Q: The target is a carboxypeptidase regulatory-like domain-containing protein from Prevotellaceae: MKIYRKSISIACVLVLFSCESIKSLEGLVIDNNNVPLDSVLVSDNMINQIVFTDSLGRFKYIRMGPVRQGLDIKFNFSKKGYRNYSQTIKVNESSKVIVVMNKDTIE

The starting nanobody, numbered sequentially like the target, is: QLQLVESGGGLVQAGGSMRLSCAASGSFSDPVDGWHRQAPGKQRELVAAIMDSVTYYDDSVKGRFTISRDNTKNTVYLQMNSLKVEDTAVYYCARYDSGYPGLNYWGQGTQVTVSS

Structure prediction before any mutation:
């Protein structure tokens, strides 16, 4: 208990002006045919931050989070003609993911 | 022209294991590889995908199947363990390559039959 509390205090002092580290998620969004999807809106509901996938279906998401700890973030993925999709992803300093989206059957 | 050639299919008893291979010809830029399957009377479905070291698995195979890629051999593998009768299908490998005009390339398929 004592050592654990000391370590937390030291970490907060070392980042006295913030007890945070950079959390980074690199992702690829594809359809059911393995084809990358561009212009997918990717949003983090907790801080209302968004990114879009590029022409190769890739995105990079960066935010601050707790040191030495993965951050569970619920992401929403949307694109016209596709069903909305949500996934909780544990994001550390170099996390990666492949996301699969399904076409809306009424296009 | 890109070619994908699957091998390793056949007949296996339920609970058994099988490894599929997909050899690709040609040079590629940032490939996204996938294994798909189509059972009789059903639509083709994505089973697993890989880009670089990152993987995706359909919930029906998670924990039982493993996709991997050997870049020196330009070959993608699907290790299938704890096979079930419902895994019976024609298995196709597919590749998307950013160096081609957005086309997804397919192999000819290999039959996997799981008997009870």
């Amino acid at each position: 208990m004592k050592i654990y509390r000391k370590s937390i205090s030291i970490a907060c002092v070392l980042v006295l002006f913030s007890c945070e580290s950079i959390k980074s998620l690199e992702g690829l969004v594809i359809d059911n045919n393995n084809v990358p999807l561009d212009s997918v809106l990717v949003s983090d509901n907790m801080i209302n931050q968004i990114v879009f996938t590029d022409s190769l279906g890739r995105f990079k998401y960066i935010r601050m989070g707790p040191v030495r700890q993965g951050l569970d973030i619920k992401f929403n993925f949307s694109k016209k003609g596709y069903r909305n999709y949500s996934q909780t992803i544990k994001v550390n300093e170099s996390s990666k993911v492949i996301v699969v989206m399904n076409k809306d059957t009424i296009e | 022209q890109l070619q994908l050639v699957e091998s390793g299919g056949g007949l296996v008893q339920a609970g058994g294991s099988m490894r599929l291979s997909c050899a690709a010809s040609g040079s590629f830029s940032d490939p996204v590889d996938g294994w798909h399957r189509q059972a009789p009377g059903k639509q083709r479905e994505l089973v697993a995908a890989i880009m670089d070291s990152v993987t995706y698995y359909d919930d029906s195979v998670k924990g039982r199947f493993t996709i991997s890629r050997d870049n020196t051999k330009n070959t993608v593998y699907l290790q299938m363990n704890s096979l079930k009768v419902e895994d019976t299908a024609v298995y196709y490998c597919a590749r998307y390559d950013s160096g081609y005009p957005g086309l997804n390339y397919w192999g000819q398929g290999t039959q996997v039959t799981v008997s009870s």

A: All structures and binding effects here are computed estimates, with no experimental test behind them.

Q: What happens with the binder substitutions D30→Y in CDR1 and I50→M and Y56→V in CDR2?

A: The modelled interface improves, making this the reference for further substitutions. The smaller V56 keeps tyrosine's hydrophobic contacts with target I98 and V100, and position 50 still only grazes I98. Y30 gives up a salt bridge to target R58, while binder A94 gains contact with target N34. These changes don't clearly explain the gain.

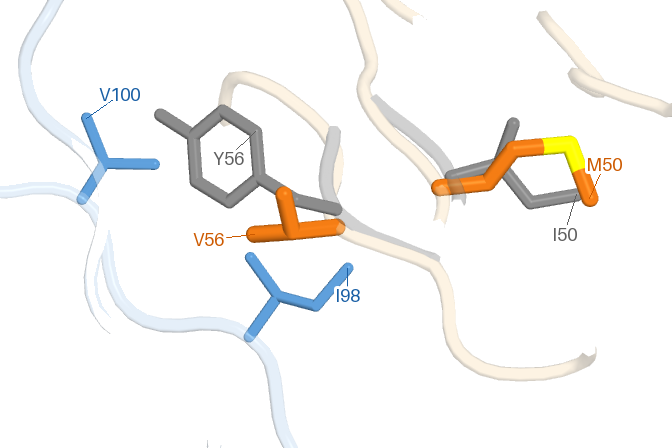
Y56→V and I50→M beside target I98 and V100, with old side chains gray, new ones orange and target residues blue. Each close-up shows one of several predicted models, with close polar atoms joined by dashes; a bond that most other predictions lack is treated as absent in the text.

Q: What about M51→D and S53→G in CDR2?

A: The pair ranks higher and is carried forward. M51 rests against target L28 and R58; aspartate keeps L28, adds I98 and forms a salt bridge with R58. Charge pairing is the likely benefit, since position 53 makes no lasting contact, though glycine could affect the loop's shape.

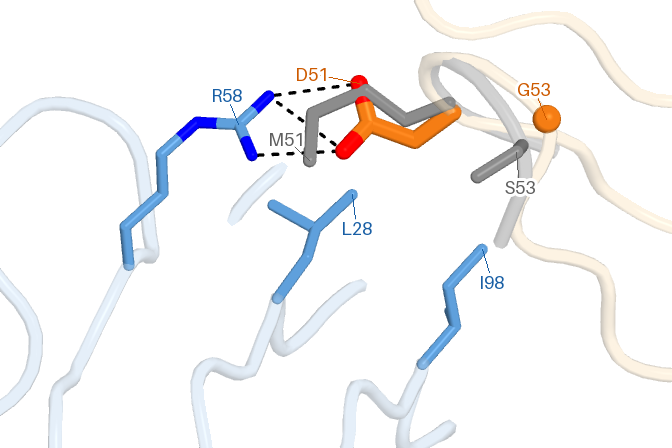
M51→D and S53→G with target L28, R58 and I98.

Q: And V32→T, D51→S and N104→E, one in each CDR?

A: They are strongly disfavored by the calculation, which finds no reliable binding pose. Serine removes the charge facing target R58, threonine puts a hydroxyl by hydrophobic L28, and glutamate replaces an amide that hydrogen-bonds to the target's N33 backbone. Any could contribute.

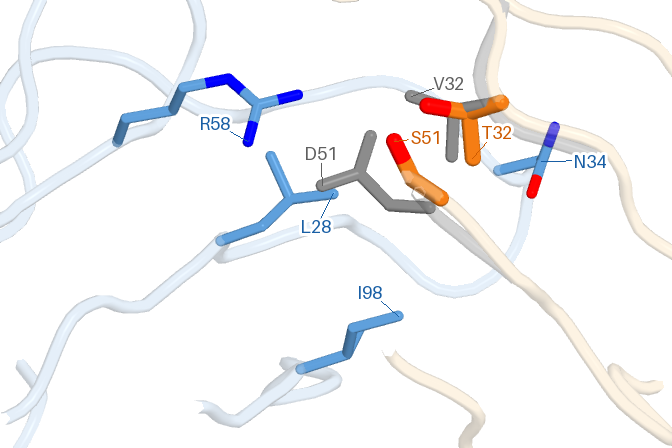
V32→T and D51→S overlaid on the reference pose, with target L28, N34, R58 and I98.

Q: How does restoring V56→Y fare alongside Y96→L in CDR3?

A: The modelled interaction gets much weaker. Position 56 keeps its partners, but leucine reaches only target P36, where Y96 covers V35 too. Binder N104 also loses V35. Uncovering that hydrophobic patch may outweigh new contacts, including a salt bridge from binder D52 to target K96.

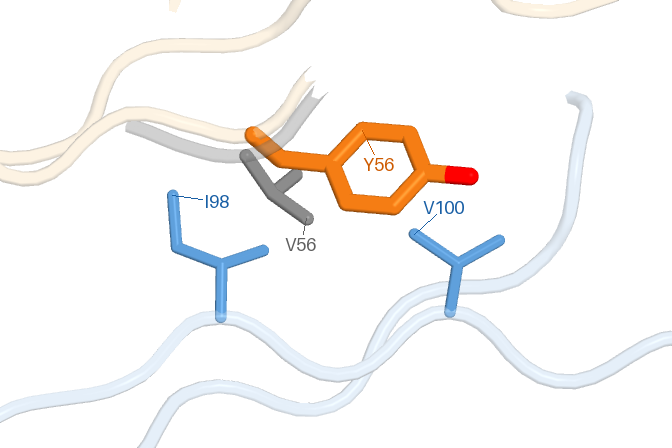
V56→Y beside target I98 and V100.

Q: What do M50→I, D51→Q and V54→A do in CDR2?

A: This variant ranks lower. Neutral glutamine retains target L28 but loses I98 and the R58 salt bridge, while the shorter A54 loses V97 on the target's strand. Both losses plausibly matter, despite a new backbone hydrogen bond between binder D52 and target K96.

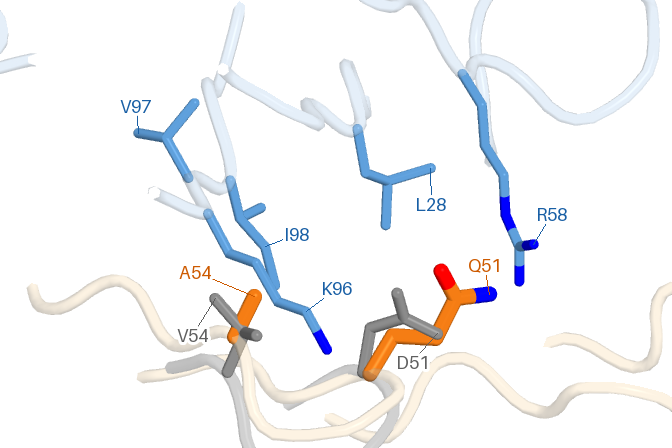
V54→A and D51→Q with target L28, R58, K96, V97 and I98.

Q: How about D33→T in CDR1 with M50→V?

A: It underperforms badly in silico, with no dependable placement on the target. In the reference, D33 only brushes target N34 and M50 only brushes I98, so direct contacts don't explain the drop.

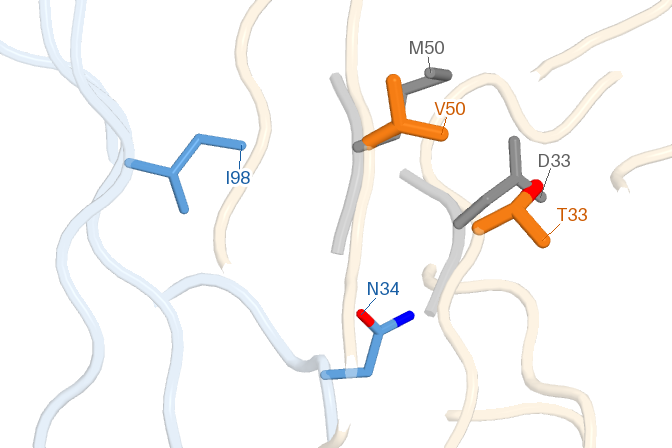
M50→V and D33→T overlaid on the reference pose, with target N34 and I98.

Q: What if D33→Q accompanies R95→F and Y96→F in CDR3?

A: The modelled interface deteriorates. Positions 33 and 95 still just skim target N34, whereas F96 keeps P36 and loses V35. Tyrosine's hydroxyl may help seat the ring, but this round doesn't isolate it.

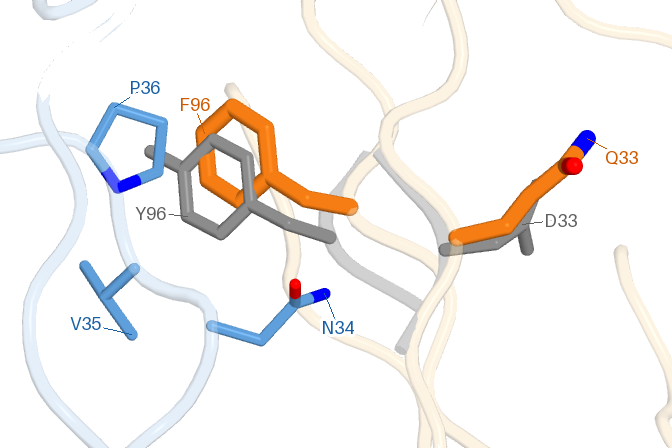
Y96→F and D33→Q with target N34, V35 and P36.

Q: Where do G34→H in CDR1, A49→M in CDR2 and Y96→I rank?

A: Far lower, and without a trustworthy pose. The tiny G34 and A49 both lie close to target N34, so larger residues may crowd the interface. Isoleucine also removes the ring covering target V35 and P36.

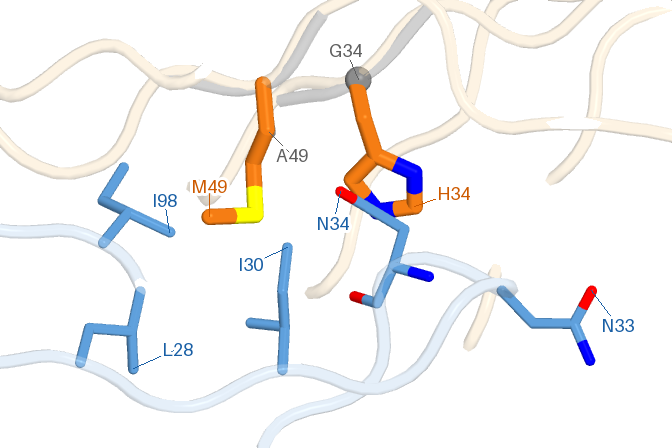
A49→M and G34→H overlaid on the reference pose, with target L28, I30, N33, N34 and I98.

Q: What comes of V32→I in CDR1 and N104→Q in CDR3?

A: The modelled interaction gets stronger, and this becomes the reference. I32 keeps target L28 and the backbone hydrogen bond to N34 while also reaching P36. Q104 retains its bond to the target's N33 backbone and its V35 contact, adding a hydrogen bond to N34. Binder H36 now bonds to N34 too, though A94 loses contact there. Each substitution adds one carbon, apparently extending reach while preserving the chemistry.

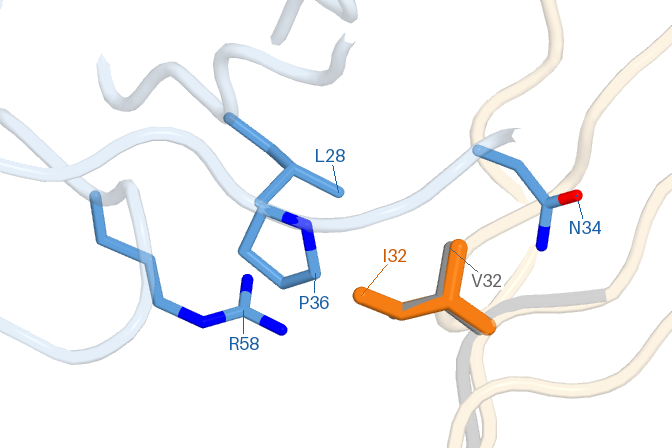
V32→I with target L28, N34, P36 and R58.

Q: And I32→G with T55→I in CDR2?

A: The calculation heavily disfavors them and yields no convincing complex. Glycine removes the side chain lying against target L28 and P36 and may loosen the loop. That seems the likelier cause, since T55 hardly meets target I98.

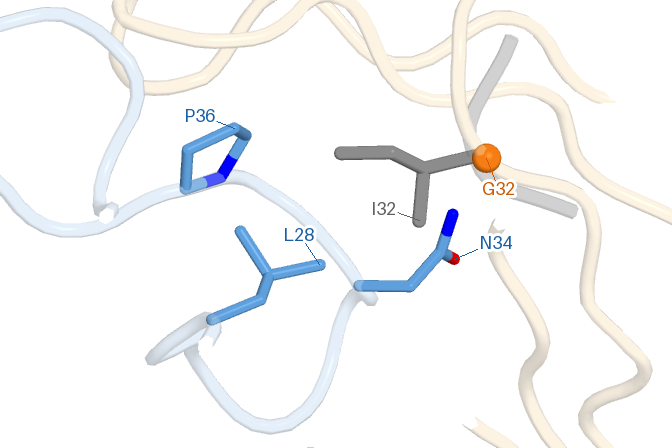
I32→G overlaid on the reference pose, with target L28, N34 and P36.

Q: How do G34→S and A49→D compare?

A: They rank far below the reference, with the pose unresolved. A49 sits near target I30, N34 and I98, a partly hydrophobic setting where burying a charge could be costly. Serine may also need room that glycine doesn't.

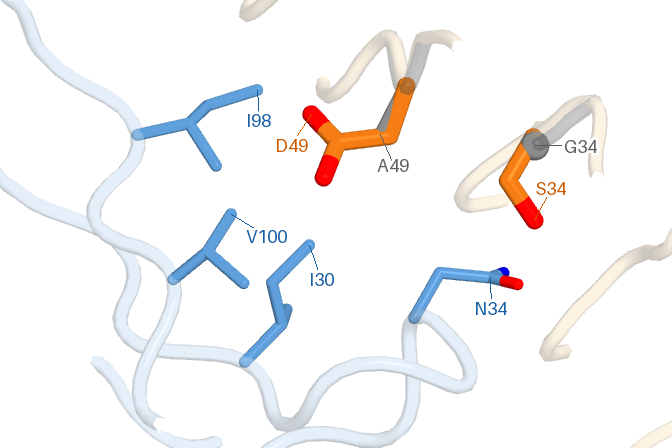
A49→D and G34→S overlaid on the reference pose, with target I30, N34, I98 and V100.

Q: What about a round combining D33→R, Y96→E and Q104→Y?

A: It severely underperforms in silico, and no credible pose emerges. The substitutions reverse a charge near target N34, put an acid against nonpolar V35 and P36, and remove the amide bonding to N33 and N34. Their effects can't be separated.

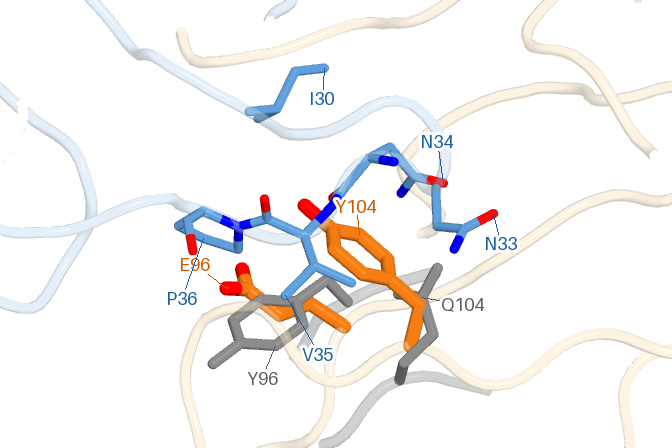
Q104→Y and Y96→E overlaid on the reference pose, with target I30, N33, N34, V35 and P36.

Q: And Y96→I with S98→M, both in CDR3?

A: The variant ranks much lower, and its placement is uncertain. Branched isoleucine may not cover target V35 and P36 as a flat ring does, although methionine also adds bulk where S98 lightly meets target L56.

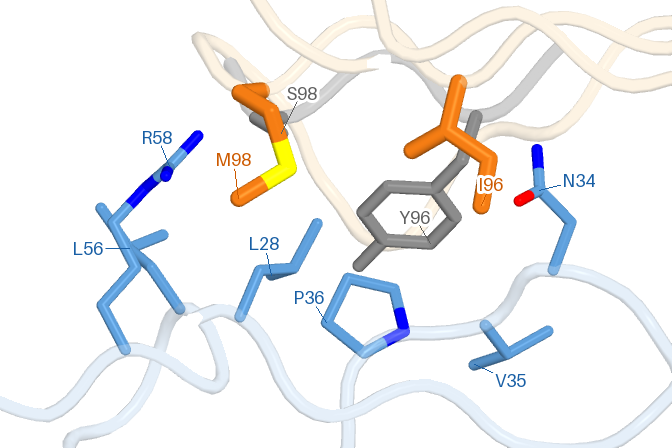
Y96→I and S98→M with target L28, N34, V35, P36, L56 and R58.

Q: What follows from F28→L in CDR1, D51→H, and G99→D in CDR3?

A: The modelled interface deteriorates sharply. Histidine keeps target L28 but loses I98 and the R58 salt bridge. Binder H36 and Q104 lose their hydrogen bonds to target N34, and Q104 leaves V35. Binder positions 28 and 99 have no persistent contacts, so any effect of theirs is probably indirect.

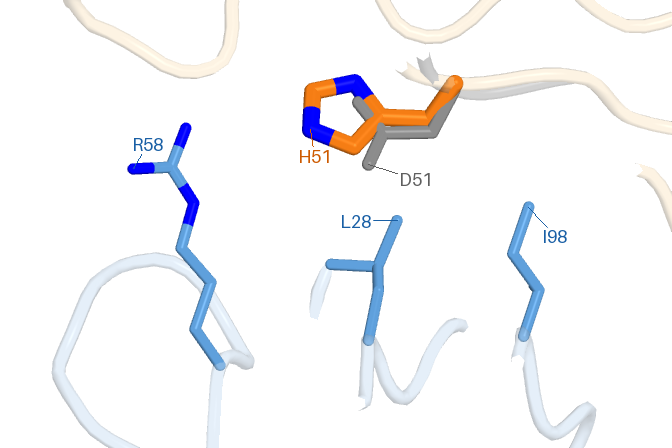
D51→H with target L28, R58 and I98.

Q: How does I32→T fare with V54→P?

A: The pair is strongly disfavored, with no reliable pose calculated. Threonine brings polarity to the hydrophobic contact with target L28 and P36, and proline may distort the binder backbone where V54 lies along target K96, V97 and I98.

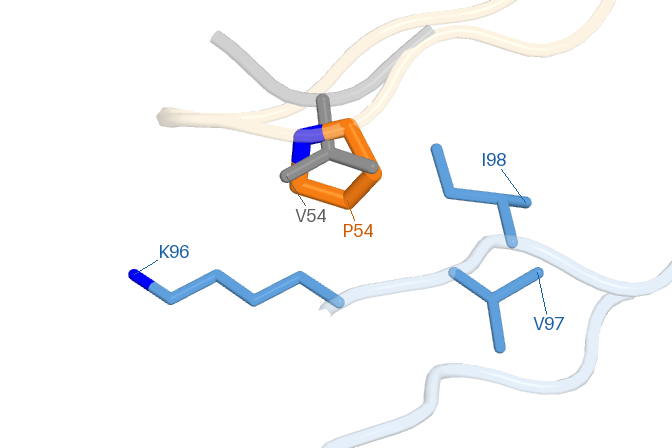
V54→P overlaid on the reference pose, with target K96, V97 and I98.

Q: What about D51→G and Y96→N?

A: The modelled interaction weakens greatly. G51 loses the salt bridge and scarcely reaches target L28 and I98. N96 keeps only target P36, Q104 also loses V35, and the bonds from H36 and Q104 to target N34 disappear. Binder D52 and S98 pick up target R58, and P101 meets L56, evidently without compensating.

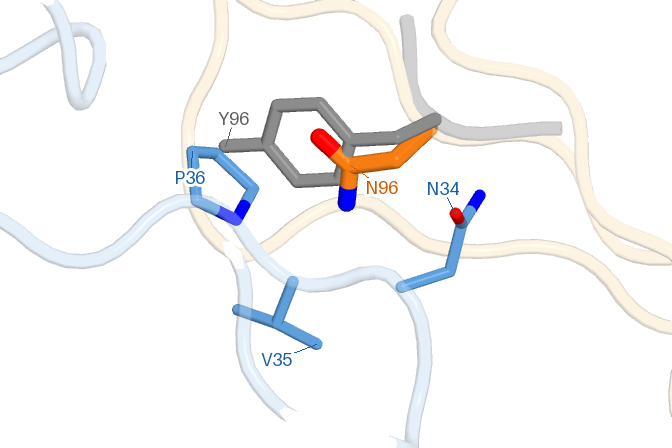
Y96→N with target N34, V35 and P36.

Q: And G34→A, V54→W and S98→Y?

A: They underperform by a wide margin in silico, leaving no well-defined pose. All add bulk, beside target N34, the K96–I98 stretch and L56 respectively, so crowding is a reasonable inference.

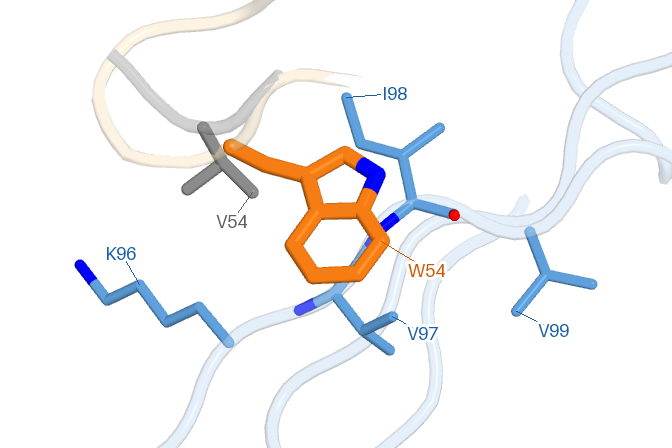
V54→W overlaid on the reference pose, with target K96, V97, I98 and V99.

Q: Which design ranks highest overall?

A: The reference from round nine, carrying D30→Y, V32→I, I50→M, M51→D, S53→G, Y56→V and N104→Q. It ranks far above the start, with moderate confidence in its predicted interface. Its sequence is: QLQLVESGGGLVQAGGSMRLSCAASGSFSYPIDGWHRQAPGKQRELVAAMDDGVTVYDDSVKGRFTISRDNTKNTVYLQMNSLKVEDTAVYYCARYDSGYPGLQYWGQGTQVTVSS

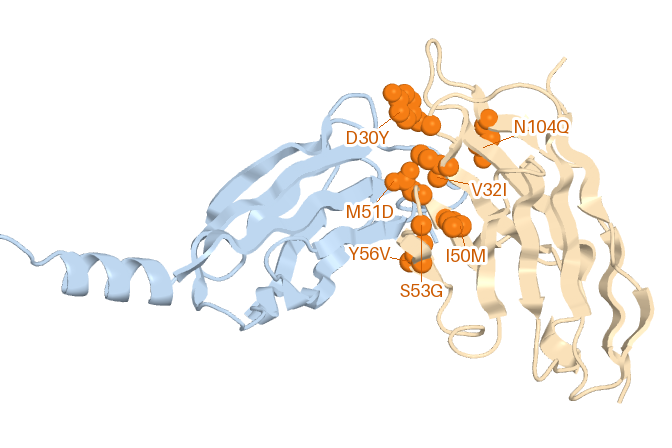
The whole final complex, target pale blue and binder pale orange, with side chains that differ from the start as orange spheres.

Q: What does this target want from a binder?

A: The predictions favor compact hydrophobic side chains: I32 against target L28 and P36, and V54 and V56 along the target strand from K96 to V100. They also favor aspartate at 51 to pair with target R58, tyrosine at 96 over V35 and P36, and glutamine at 104 to hydrogen-bond with N33 and N34. Binder framework residues H36, R44, L46 and W106 meet the same asparagine-rich loop, though no round varies them.

The calculations disfavor variants that enlarge binder G34 or A49, remove the charge at 51, replace Y96 or V54, or put glycine or threonine at 32. Variants replacing the lightly contacting D33 also rank lower. Because every round combines substitutions, each single-position preference remains an inference.